The starting design was a 120-residue nanobody, set against a DinB family protein from Chengkuizengella.

Target sequence: MSNEKKELLVKFNQWTKFVENLKDERDEIWNKPIAVGKWTIREVVSHIMLWDQIFYERAIDKIANQVPLTLKHTNFDEFNEQAKQYGRTTSVKTLSENSIFYRKKIIEQIETLSDENYNKVYTDKEGKAFHVTQYLKDFLWHDKHHMDQMKECLGLK

Starting nanobody: QVQLVETGGGLVQAGGSLRLSCAASGNISSLNAMGWFRQAPGKQRELVAAILTDGDTNYADSVKGRFTISRDNTKGSVYLQMNSLKPEDTAVYYCAANDEDMLMIWARYWGRGTQVTVSS

Residues are numbered sequentially along each chain, not by an antibody scheme. All the structures and effects on binding I'll describe came from a predictive model, not from the bench.

The nanobody sat against a mostly helical surface rich in aromatic residues. Its CDR2 lay over the target's Trp141 and His145. In CDR3, Met102, Leu103, Ile105 and Trp106 covered a patch that included the target's Trp51, Phe55, Phe139 and His142, while the loop's backbone hydrogen-bonded to the target's Asp138.

## Positions 102, 104 and 108

The first mutant had phenylalanine in place of Met102, arginine in place of Met104 and aspartate in place of Arg108. It was more likely to bind, by the model, and became the best design so far.

Methionine 102 had touched the target's Trp141, His142 and His145; the ring kept His142 and reached Trp51, Phe76, Asp138 and Phe139, largely aromatic company. Arg104 kept the backbone hydrogen bond to the target's Asp138, added a salt bridge to it, and lay along Gln134 and Lys137. Asp108 hydrogen-bonded to the target's His73, which arginine had only grazed. Since the replacements came together, none can take the credit alone.

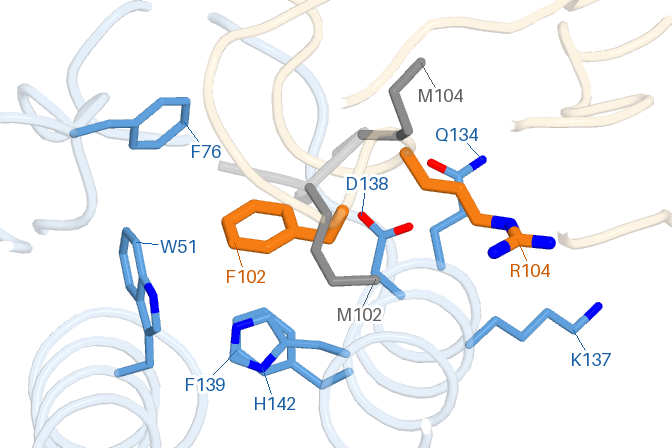
Phe102 and Arg104 near the target's Trp51, Asp138 and Phe139, with old side chains gray, new ones orange and target residues blue. Here and below, any dashes link polar atoms that lie close in one sampled model; the text goes by what most predictions agree on, which may be fewer bonds.

## Position 57

With alanine in place of Thr57, in CDR2, predicted affinity was essentially unchanged, and threonine stayed. Both residues merely brushed the target's Trp141, which suggests this side chain contributed little.

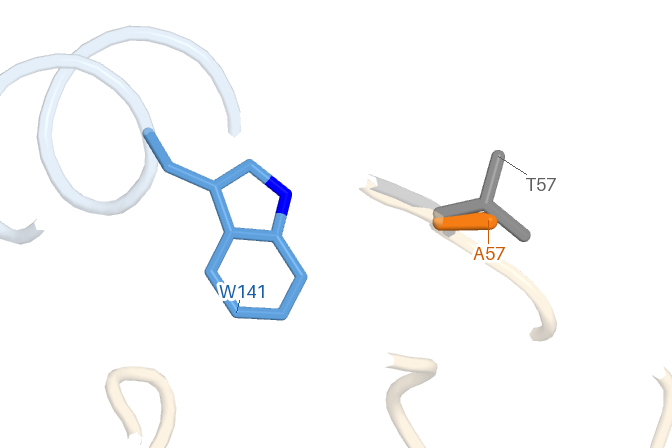
Alanine in place of Thr57, beside the target's Trp141.

## Position 56

Histidine in place of Asp56 made a far poorer predicted binder. Aspartate had hydrogen-bonded to the target's His145. Histidine rested against that residue and bonded to Trp141 instead, while the nanobody's Asp101 lost its packing on His145. A small, negatively charged acceptor may suit the target's histidine better than another ring does.

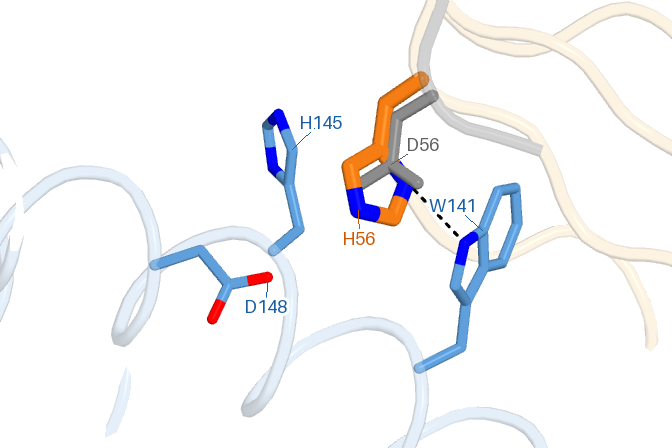
Histidine in place of Asp56, with the target's Trp141, His145 and Asp148.

## Position 103

Asparagine in place of Leu103, in CDR3, was predicted to weaken binding greatly. In the best design so far, this leucine's backbone bonded to the target's Asp138. The mutant could not be placed reliably. Asparagine could make the same backbone bond, so that contact doesn't explain the loss; perhaps the loop needed a hydrophobic side chain here.

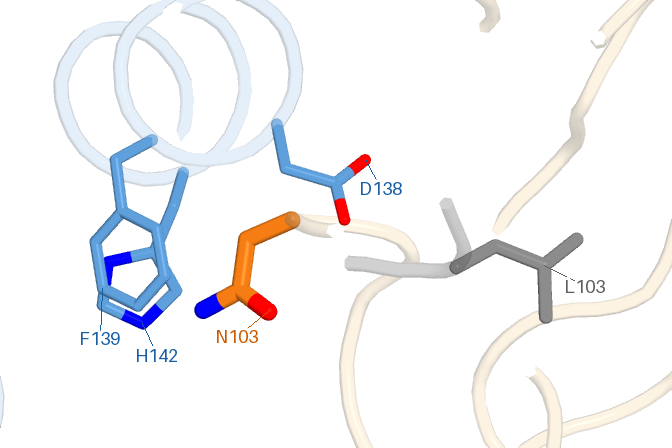
Asparagine in place of Leu103, laid onto the earlier pose near the target's Asp138, Phe139 and His142.

## Positions 56, 101 and 104

Next came serine in place of Asp56, glycine in place of Asp101 and phenylalanine in place of Arg104. This mutant ranked far lower, and its position on the target was uncertain.

It gave up the aspartates that had bonded to the target's His145, His142 and His146, along with the arginine paired with Asp138. Any of these losses could have mattered, as could the flexibility glycine brings to a loop.

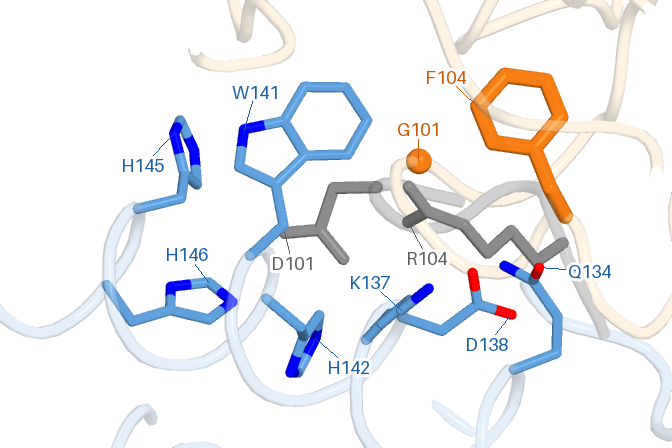
Phenylalanine in place of Arg104 and glycine in place of Asp101, with target residues including Asp138, His142 and His146.

## Position 100

With leucine in place of Glu100, predicted affinity was higher, and this became the best design so far.

Glutamate had packed against the target's Trp51 and Phe76; leucine kept both and added His73. A hydrocarbon side chain plausibly suits those rings better than a charge, especially with the target's Asp77 close to the glutamate in the starting design. Contacts shifted elsewhere too: the nanobody's Asp56 and Thr57 gained hydrogen bonds to the target's Trp141, and its Asp101 bonded to His47, while its Phe102 left the target's Phe76.

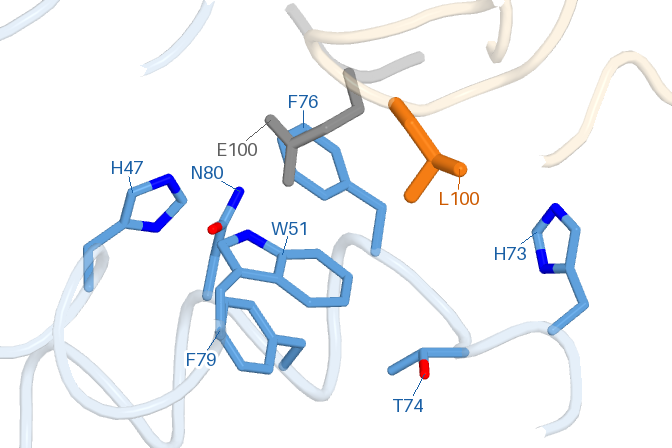
Leucine in place of Glu100, among the target's Trp51, His73 and Phe76.

## Positions 56, 101 and 104 again

Tyrosine in place of Asp56, glutamine in place of Asp101 and alanine in place of Arg104 together gave a poorer predicted binder.

Tyr56 traded hydrogen bonds with the target's Trp141 and His145 for ones with Lys144 and Asp148. Gln101 bonded to the target's His145 and the backbone of Trp141, giving up His47, His142 and His146. Ala104 kept the backbone bond to the target's Asp138 but lost the salt bridge. The new bonds apparently did not make up for the old, though we can't apportion the loss.

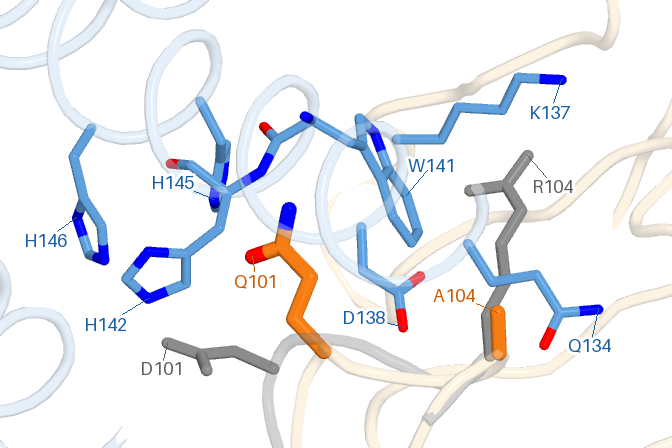
Glutamine in place of Asp101 and alanine in place of Arg104, with target residues including Asp138, Trp141 and His142.

## Positions 51, 56 and 101

The mutant with phenylalanine in place of Ile51, leucine in place of Asp56 and serine in place of Asp101 was much less likely to bind, by the model.

No dependable pose emerged. The nanobody's Ile51 had hardly met the target's Trp141, whereas both aspartates had bonded to target histidines. Removing them is a plausible cause, but the larger ring at 51 might also have disturbed CDR2.

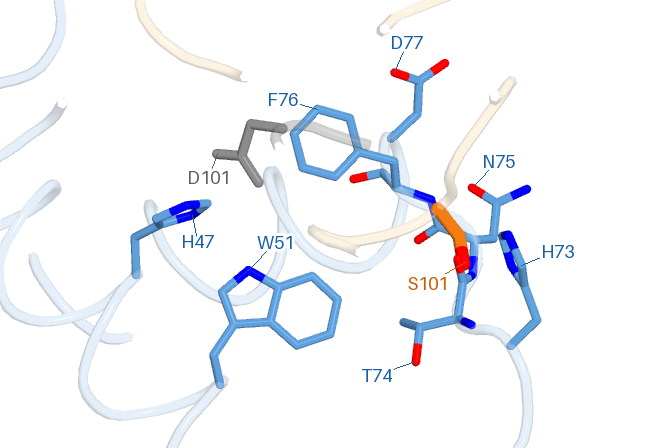
Serine in place of Asp101, laid onto the earlier pose, with target residues including His47, Trp51 and Phe76.

## Position 54

Leucine in place of Asp54, in CDR2, ranked lower. Aspartate had only skirted the target's His145 and Gln149, and leucine made no consistent contact. The contacts say little here; a polar residue may simply suit this edge of the interface.

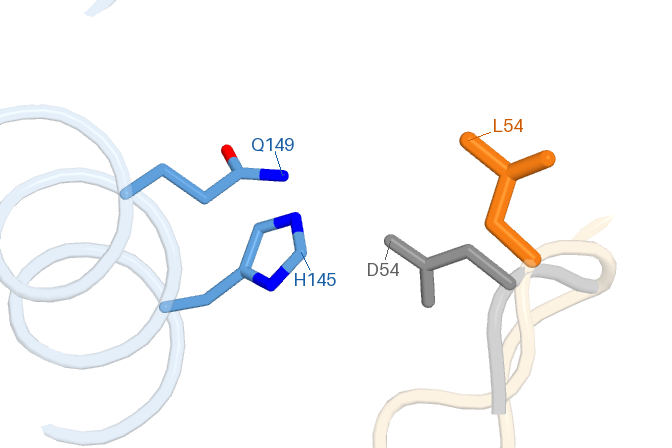
Leucine in place of Asp54, with the target's His145 and Gln149.

## Position 102

With tyrosine in place of Phe102, predicted affinity was far lower, and the model found no convincing placement. Phenylalanine had nestled against the target's Trp51, Asp138 and Phe139. Tyrosine adds only a hydroxyl, so I infer that this spot lacked either the room or a suitable partner for that polar group.

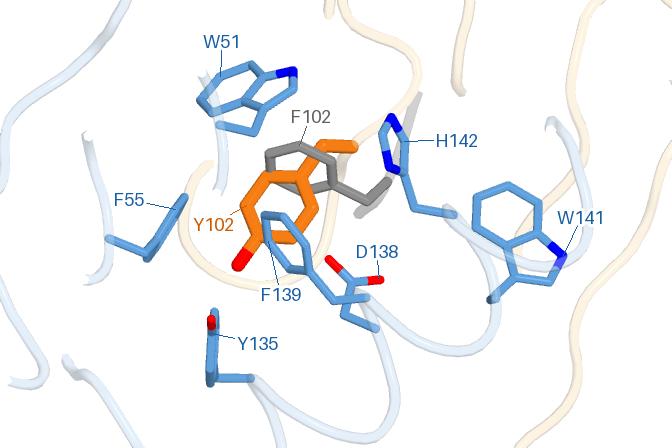
Tyrosine in place of Phe102, with the target's Trp51, Asp138, Phe139 and their neighbours.

## Position 58

Aspartate in place of Asn58, in CDR2, was predicted to strengthen binding, and it joined the best design so far. Both side chains packed on the target's Trp141, so the contacts don't account for the gain. Attraction to the target's nearby Lys137 is conceivable, though no salt bridge appeared.

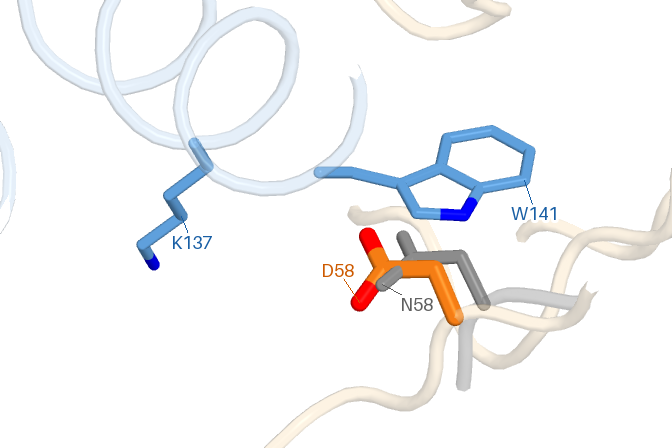
Aspartate in place of Asn58, near the target's Lys137 and Trp141.

## Positions 101, 104 and 106

Glutamine in place of Asp101, tyrosine in place of Arg104 and isoleucine in place of Trp106 produced a much poorer predicted binder, with no trustworthy pose.

The tryptophan had spanned the target's Trp51, Phe55, Leu71, Lys72 and His73, and hydrogen-bonded to Asp124. Isoleucine is smaller and cannot make that side-chain bond. But the charges facing the target's histidines and Asp138 went too, so the tryptophan's share is unknown.

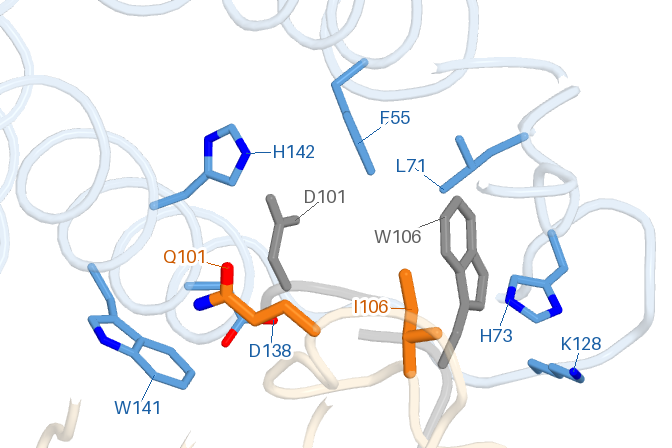
Isoleucine in place of Trp106 and glutamine in place of Asp101, laid onto the earlier pose, with target residues including Phe55, Leu71 and His142.

## Positions 57, 99 and 102

With methionine in place of Thr57, tryptophan in place of Asp99 and asparagine in place of Phe102, the mutant ranked far lower and could not be docked with confidence.

Thr57 had bonded to the target's Trp141 through its backbone, and Asp99 had only brushed the target's His73 and Phe76. Losing the ring at 102 from its aromatic surroundings is my main suspect, though either bulkier replacement could have contributed.

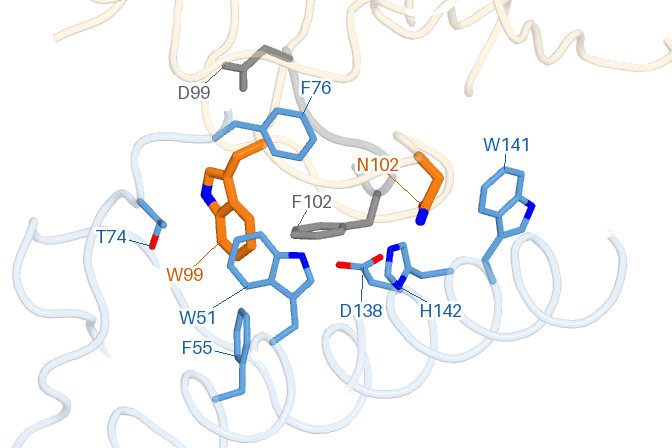
Asparagine in place of Phe102 and tryptophan in place of Asp99, with target residues including Trp51, Phe76 and His142.

## Position 101

Glutamate in place of Asp101 was less likely to bind, by the model. It still bonded to and packed on the target's His142, but lost the hydrogen bond to His146 and the contact with Phe76. The charge was the same, so the shorter side chain probably positioned it better between the histidines.

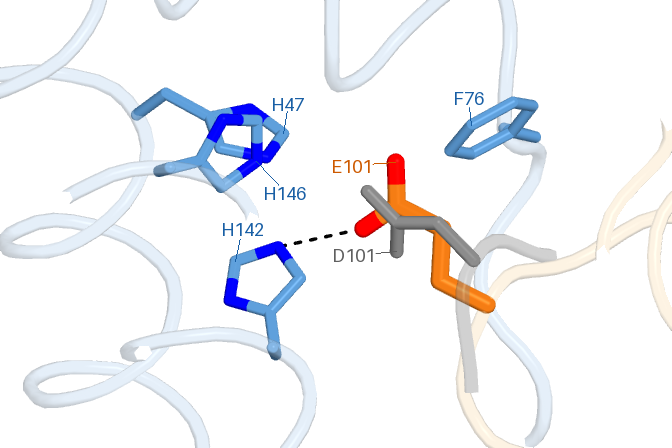
Glutamate in place of Asp101, with the target's His47, Phe76, His142 and His146.

## Position 102 again

Histidine in place of Phe102 was predicted to weaken binding sharply, leaving the pose unresolved. Phenylalanine had packed on the target's Trp51, Asp138, Phe139 and His142. Taken with tyrosine and the original methionine, this suggests that being nonpolar mattered here, and that a ring alone was not enough.

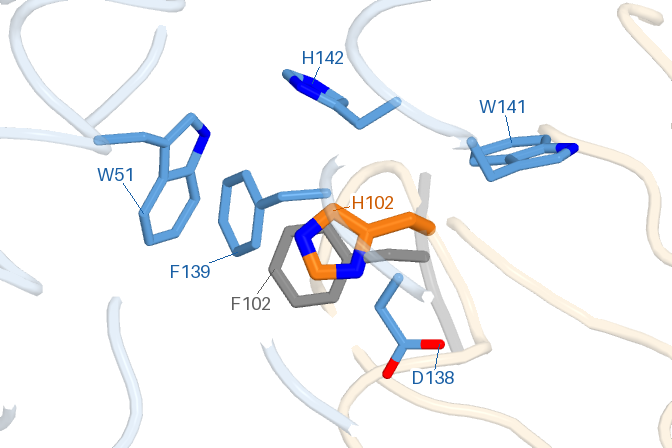
Histidine in place of Phe102, among the target's Trp51, Asp138, Phe139 and His142.

## What the predictions favor

The best design overall carried Asp58, Leu100, Phe102, Arg104 and Asp108. It ranked far higher than the start, with a confidently predicted interface.

Final nanobody: QVQLVETGGGLVQAGGSLRLSCAASGNISSLNAMGWFRQAPGKQRELVAAILTDGDTDYADSVKGRFTISRDNTKGSVYLQMNSLKPEDTAVYYCAANDLDFLRIWADYWGRGTQVTVSS

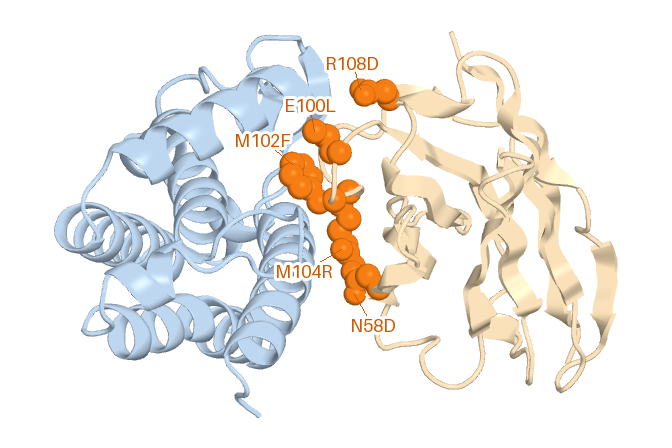
The final complex, target pale blue and nanobody pale orange, with side chains that differ from the start as orange spheres.

For the target's aromatic patch around Trp51, Phe55, Phe76 and Phe139, the predictions favor hydrophobic CDR3 side chains: leucine at 100 and phenylalanine at 102, alongside Ile105 and Trp106, neither of which was varied alone. They favor keeping Leu103 as well.

For the target's histidines they favor short acids, with the nanobody's Asp56 facing His145 and its Asp101 facing His142 and His146. Asp58 was preferred beside the target's Trp141, where the nanobody's Ala50 and Leu52 also packed. Arg104 paired with the target's Asp138, and Asp108 finally with the target's Lys128, although neither replacement was tested separately.

By these predictions, the things to avoid are polar groups at 102, asparagine at 103, histidine at 56, a longer acid at 101 and leucine at 54.